# A nanobody against S-adenosylmethionine decarboxylase

The target is S-adenosylmethionine decarboxylase from Actinomycetota, an enzyme of polyamine biosynthesis. The site considered here combines loops with parts of helices and strands, and presents both charged and nonpolar side chains.

The target sequence, possibly a single domain: MRDLAPEIHRQRLVIEGVPEAPITDTQIRDYLAKLSEVLDMTALVDPVTNLSSRFGWAGWIHWETSGAHFYAWERPRLFFSVDIYTCKPFSAADAVAFTREFFGADPVEYGEF

The starting binder, a 117-residue nanobody: EVQLVESGGGLVQTGGSLRLSCTASGSISSFDFMGWYRQVPGTQYELVAGINSDGRTLYEDSVKGRFTISRDNAKNTLYLQMNSLKPEDTGMYYCAGQGPGARRPSWGQGTQVTVSS

The two are predicted to dock like this:
Amino acid sequence: MRDLAPEIHRQRLVIEGVPEAPITDTQIRDYLAKLSEVLDMTALVDPVTNLSSRFGWAGWIHWETSGAHFYAWERPRLFFSVDIYTCKPFSAADAVAFTREFFGADPVEYGEF
Amino acid sequence: EVQLVESGGGLVQTGGSLRLSCTASGSISSFDFMGWYRQVPGTQYELVAGINSDGRTLYEDSVKGRFTISRDNAKNTLYLQMNSLKPEDTGMYYCAGQGPGARRPSWGQGTQVTVSS
């Protein structure tokens, strides 16, 4: 992929895992707020959550430097995925460790892009 | 801390039925979610059936239509009615409950279900 703007930092991290129980909207809001603190991001909105009766809860937060999208599946299986995209450097290791501990998730997989 | 104890497991032939019970030492109405999980040795736990505090249920696709989760708050008991059992249903079955703000569920000790062909 050609880098169209080498002077603009772009960092992407996807974290996925299997939680022990269905993830609630309250947990997503608390997670996104605390993730902002862990990564030293300035939140521009309170976390937003919505329920799909087909799949489960979703949540989103907008940071000054981009944001995070969180999806929790109850069906077809317990699963979560969070996409973090920023123009500010952050520790992927801190994000992964925090996410694993917060949800008590096992296994946890992640990838940077 | 609420303790959970499972019972009703056993050996059953293909096509048979079992009813699992999970009795709590305290009120189950305090849980946001209760569920039955199973584990085949060497595998991850999987949620088989669950019930939220608002009564909404969820089932693994492979058990939908055969298993029914229910609860009796007065008896502090969660049930799993298992019909049309298959050898693939063999495993250790665990009851679990998650309270408001809890980071992790409380787990029972498990009850073995073995389905012979």

Numbering runs sequentially along each chain and follows no antibody scheme. Every replacement is in the binder, whose variable loops are CDR1, CDR2 and CDR3. Nothing here is measured: all structures and outcomes are computed predictions.

## The three binding loops

The starting design has no reliably predicted position on the target, so its residues have no known partners. The first mutant pairs R56L in CDR2 with P105A in CDR3. It is predicted to bind more weakly than the start. Its position is also uncertain, so contacts cannot explain the loss.

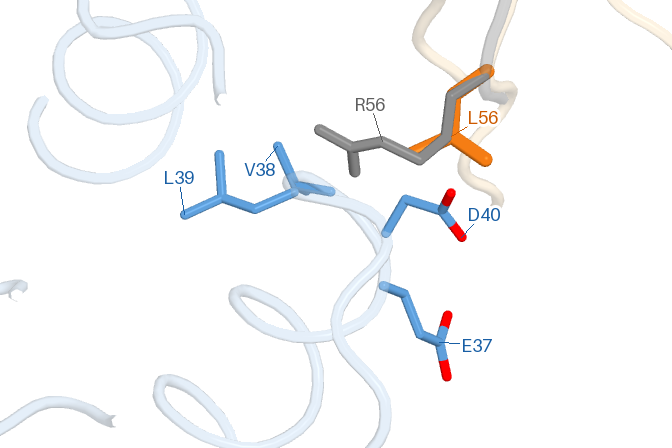
R56L near target E37, V38, L39 and D40, with the old binder laid onto the new pose; the old side chain is gray, the new one orange and target residues blue. In every panel, a dashed line is a polar contact in that particular model; only those that persist from model to model count as bonds in the text.

The next mutant removes an aromatic ring from CDR1 with F33G and adds one to CDR2 with L58F. For predicted binding, the pair is detrimental. The binder still has no dependable placement.

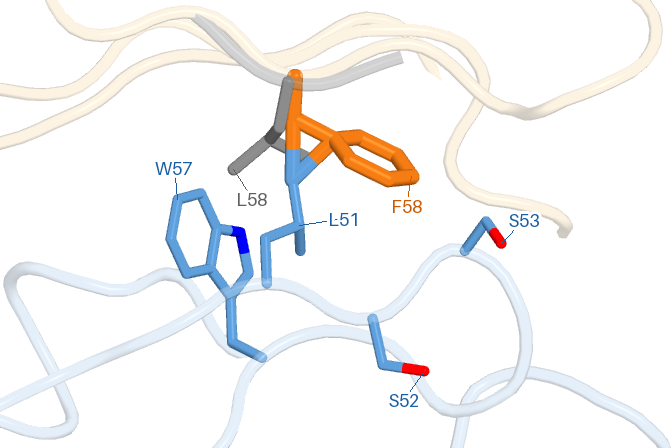
L58F near target L51, S52, S53 and W57, with the old binder overlaid on the new pose.

F33S alone exchanges the CDR1 ring for a small polar side chain. All told, this mutant is expected to bind more weakly than the start. It too is unsettled on the target, leaving the cause open.

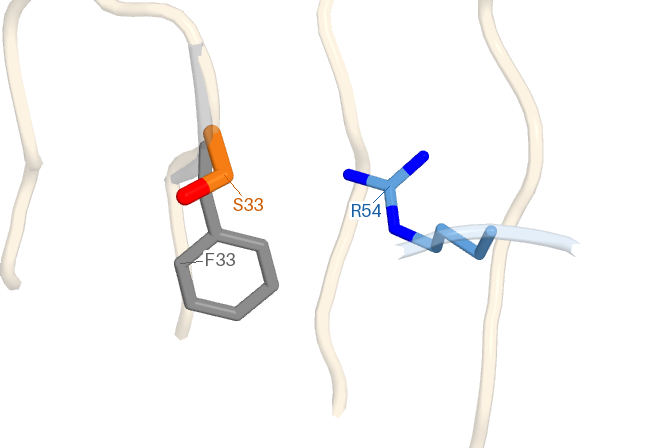
F33S near target R54, with the old binder overlaid on the new pose.

L58A shortens a CDR2 side chain, while R103F trades a CDR3 charge for a ring. The computed consequence is weakened binding. There are again no trustworthy contacts to interpret, and the start remains the best design so far.

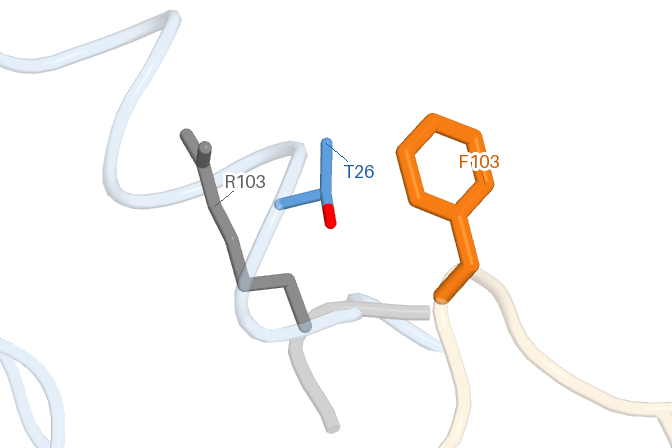
R103F near target T26, with the old binder overlaid on the new pose.

## CDR3 and CDR2 side chains

Q98R replaces a neutral CDR3 amide, which has no assignable contacts, with a longer, positively charged side chain. This mutant far outperforms the start in predicted binding. It adopts a well-defined pose in which R98 hydrogen-bonds to target Q27 and to the backbone of target P22. Arginine's reach and multiple hydrogen-bond donors probably let it bridge that helix and loop. Q98R is carried forward.

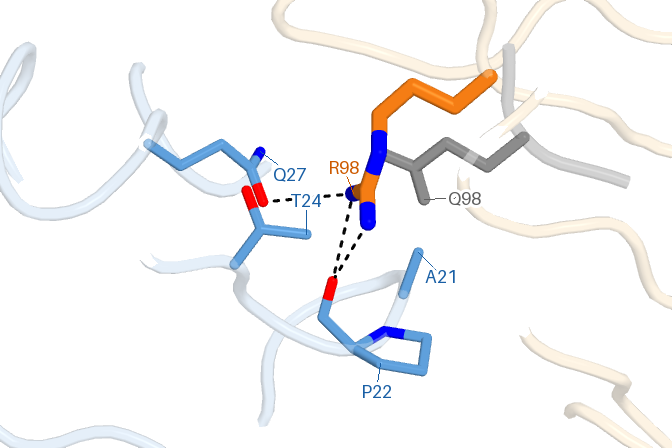
Q98R beside target A21, P22, T24 and Q27.

R56Y and R104S are evaluated together. In the best design so far, R56 forms a salt bridge with target E74. R104 forms salt bridges with target E20 and E101, hydrogen-bonds to the latter's backbone, and rests against target E20 and G104. The mutant is predicted to bind far more weakly, and its pose becomes uncertain. Losing positive partners for the target's glutamates is a likely cause, though neither replacement is isolated.

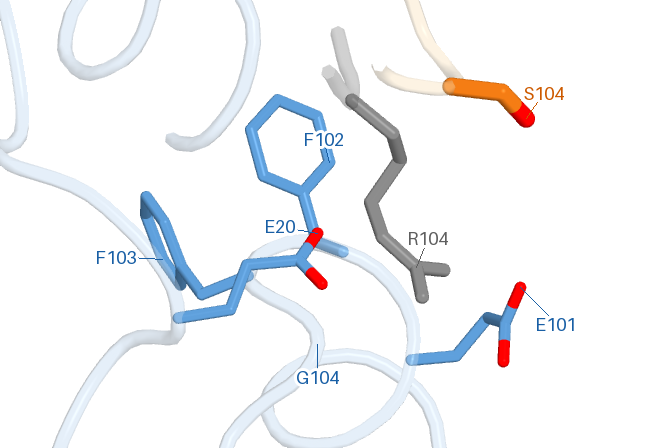
R104S laid onto the earlier pose, near target E20, E101, F102, F103 and G104.

R98N shortens and neutralizes the side chain that links target P22 and Q27. For modelled binding, it is strongly detrimental. N98 only grazes target A21 and Q27, and hydrogen bonds disappear from binder Q44 to target D106 and from the binder's T57 backbone to target R75. Both glutamine and asparagine fare much worse than arginine here, suggesting that an amide lacks the reach or donor geometry for this bridge.

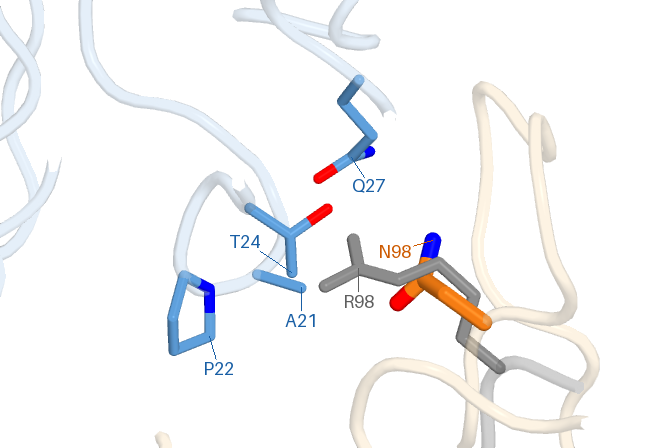
R98N beside target A21, P22, T24 and Q27.

Next come N52S and R103F. N52 just brushes target E74. R103 lies against target F102 and hydrogen-bonds through its own backbone to target Q27, but sits near the like charge of target K34. All told, the mutant is predicted to bind much more weakly. S52 has no lasting contact, while F103 keeps only the packing on target F102. Binder Q44 loses its bond to target D106, and R104 its packing on target E20. Lost polar contacts may outweigh any relief of repulsion, but either replacement could be responsible.

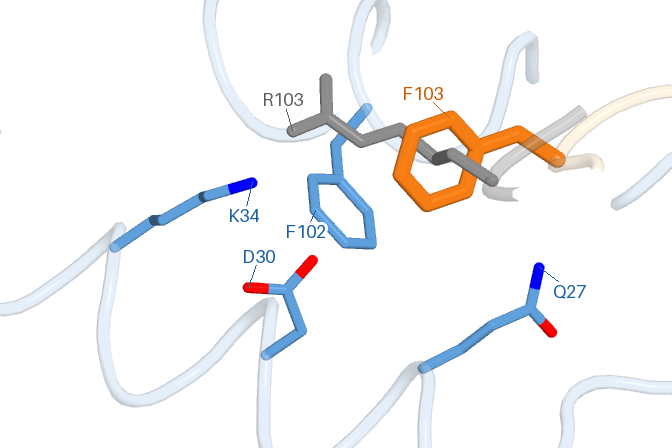
R103F beside target Q27, D30, K34 and F102.

## CDR1 and the target loop around P22

F33I and R104E alter two contact points: F33 lies against target A21 and P22, and R104 pairs with target E20 and E101. The predicted consequence is greatly weakened binding, with no reliable pose. A glutamate at 104 would plausibly repel the target's acids, and branched isoleucine may cover the loop less well than a flat ring.

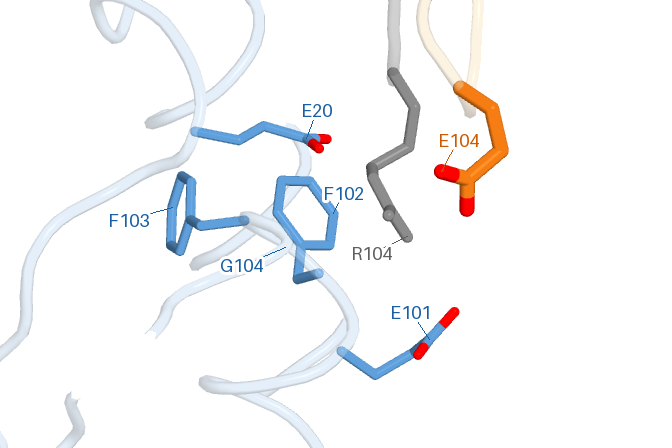
R104E laid onto the earlier pose, near target E20, E101, F102, F103 and G104.

F33R alone puts a charge where the ring covers target A21 and P22. This mutant falls far short of the best design so far in predicted binding, and can no longer be placed with confidence. Alanine and proline side chains offer a nonpolar surface, which probably suits phenylalanine and gives arginine little in return for shedding water.

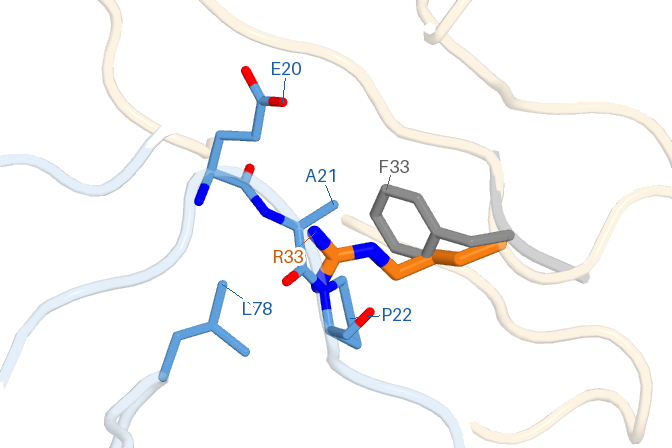
F33R laid onto the earlier pose, near target E20, A21, P22 and L78.

## Around the target helices

P100S and R103S introduce two serines into CDR3. P100 has no persistent contact, while R103 touches target Q27 and F102, close to target K34. The mutant is predicted to bind more strongly than the best design so far. S100 also lacks a steady partner, but S103 hydrogen-bonds to the backbones of target E101 and F102.

A short hydroxyl-bearing side chain may suit the backbone exposed at this helix end, although removing proline could also help the loop adjust. The gain comes despite losing the bonds from binder Q44 and T57 and the salt bridge from R104 to target E101. Both replacements are carried forward with Q98R.

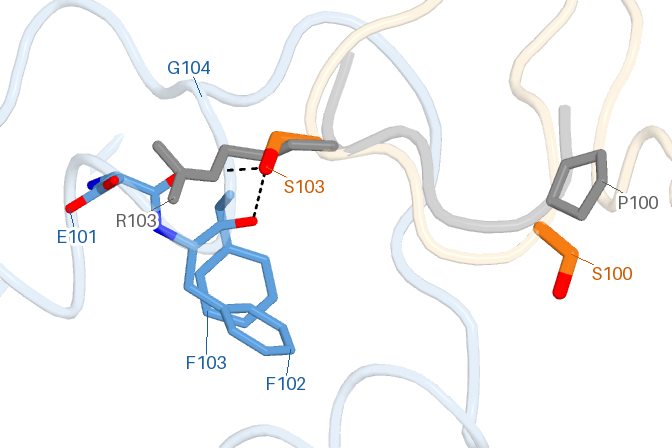
R103S and P100S with target E101, F102, F103 and G104, the old binder overlaid on the new pose.

D32H changes a CDR1 residue that only skims target T24. For predicted binding, it is severely detrimental, and the pose becomes unreliable. So slight a contact does not explain the loss; aspartate might help shape the loop that presents binder F33.

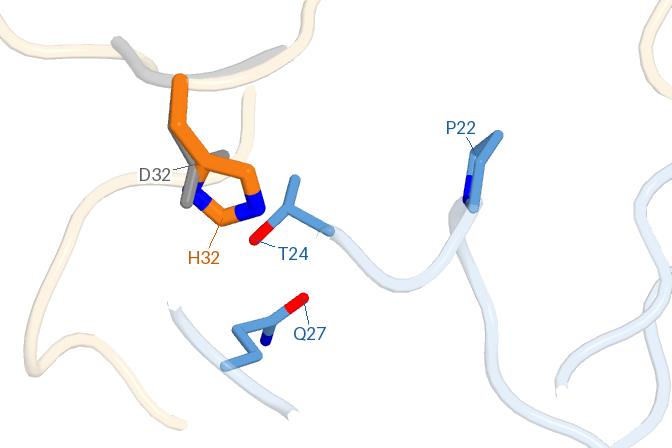
D32H laid onto the earlier pose, near target P22, T24 and Q27.

S103R comes with P105A. S103 bonds to the target backbone at E101 and F102, and P105 rests on target E20. Overall, this mutant is expected to bind more weakly. The pose shifts: R103 again meets target Q27 and F102, and the A105 backbone hydrogen-bonds to target E20. Binder Q44 and R104 gain contacts with target D106 and E101 respectively, while binder L47 leaves target P22. The new contacts apparently do not repay those given up.

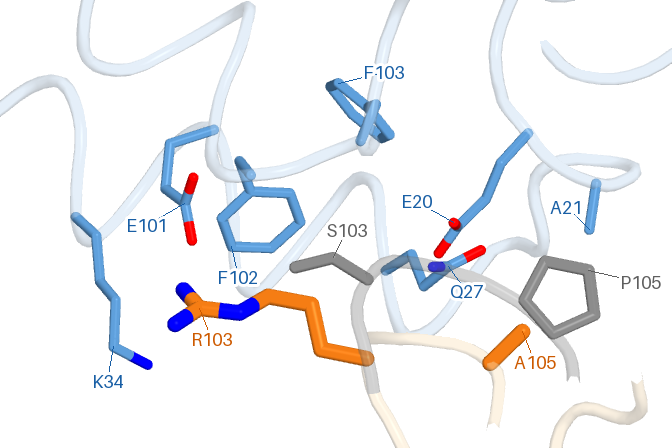
S103R and P105A with target E20, A21, Q27, K34, E101, F102 and F103.

## CDR2 and the neighboring loops

N52F and T57I make two CDR2 positions hydrophobic. Neither old residue has a steady contact in the best design so far. The computed consequence is strengthened binding. F52 packs against target P22 and T24, while I57 finds no lasting partner. Binder W107 gains a hydrogen bond to target E20, and binder L58 loses its packing on target R75. The new ring plausibly extends the nonpolar cover over the proline, though an indirect contribution from T57I cannot be excluded. Both replacements are carried forward.

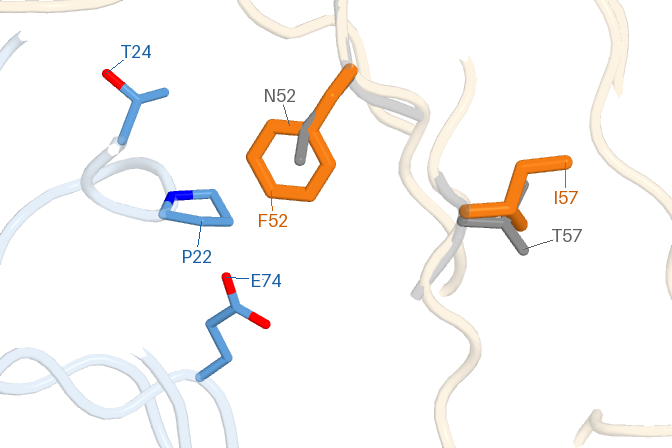
N52F and T57I with target P22, T24 and E74.

F33N removes the ring covering target A21 and P22, and S103A removes the hydroxyl from the residue bonded to target E101 and F102. This mutant underperforms the best design so far in predicted binding. N33 only grazes its loop and A103 only brushes target E101 through G104, although binder L58 regains target R75. Reduced packing and lost hydrogen bonds may both contribute.

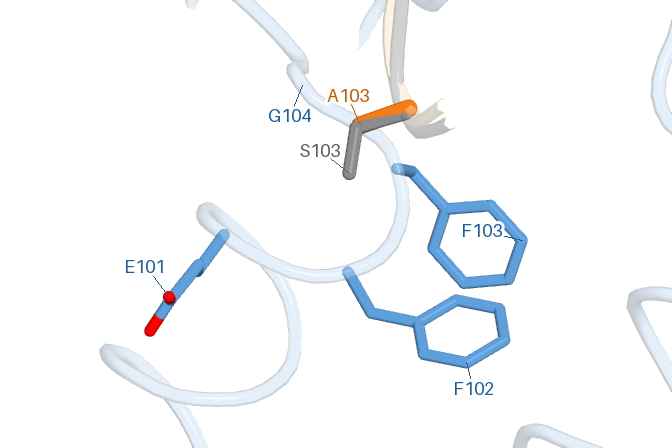
S103A beside target E101, F102, F103 and G104.

Y59D and S103R are evaluated together. Y59 lightly touches target R75, and S103 holds the target backbone at E101 and F102. The mutant is predicted to bind more weakly. D59 makes no steady contact, despite being opposite in charge to target R75. R103 bonds to target Q27 and F102 and packs on the latter, but lacks serine's bond to target E101. Elsewhere, gains include the salt bridge from R104 to target E101, while binder L47 and F52 lose packing on target P22 and T24 respectively. A looser hold on that loop may outweigh the gains.

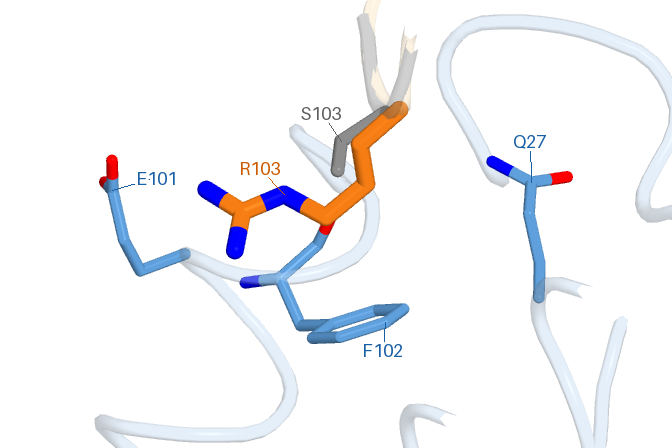
S103R near target Q27, E101 and F102, with the old binder overlaid on the new pose.

## The whole interface

The best design overall carries N52F, T57I, Q98R, P100S and R103S. It has a confidently modelled interface and is predicted to bind far better than the start.

Its sequence: EVQLVESGGGLVQTGGSLRLSCTASGSISSFDFMGWYRQVPGTQYELVAGIFSDGRILYEDSVKGRFTISRDNAKNTLYLQMNSLKPEDTGMYYCAGRGSGASRPSWGQGTQVTVSS

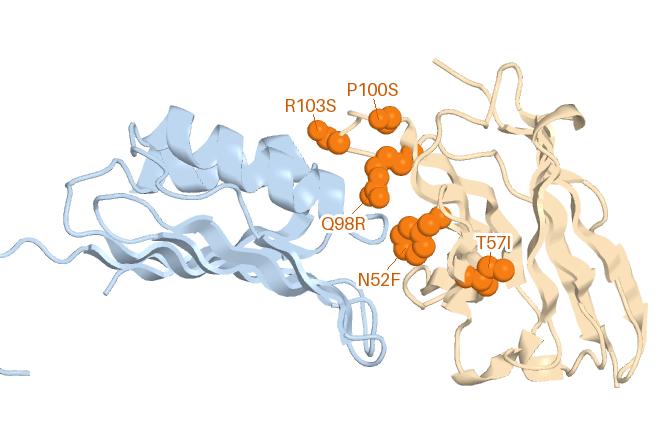
The final complex, with the target pale blue, the binder pale orange and side chains that differ from the start as orange spheres.

The predictions most clearly favor arginine at binder position 98, bridging target Q27 and the backbone of target P22. They also favor nonpolar cover around that proline, supplied by binder F33, F52 and L47. At position 103 they lean toward serine, bonded to the backbones of target E101 and F102, although the evidence for both 52 and 103 comes from paired replacements.

The favored design keeps positive charges opposite the target's acids: binder R56 with target E74, and binder R104 with target E20, which binder Y37, P105 and W107 also contact. The predictions argue against amides at 98, giving up the ring at 33, histidine at 32 and, on paired evidence, removing the charge at 56 or removing or reversing it at 104.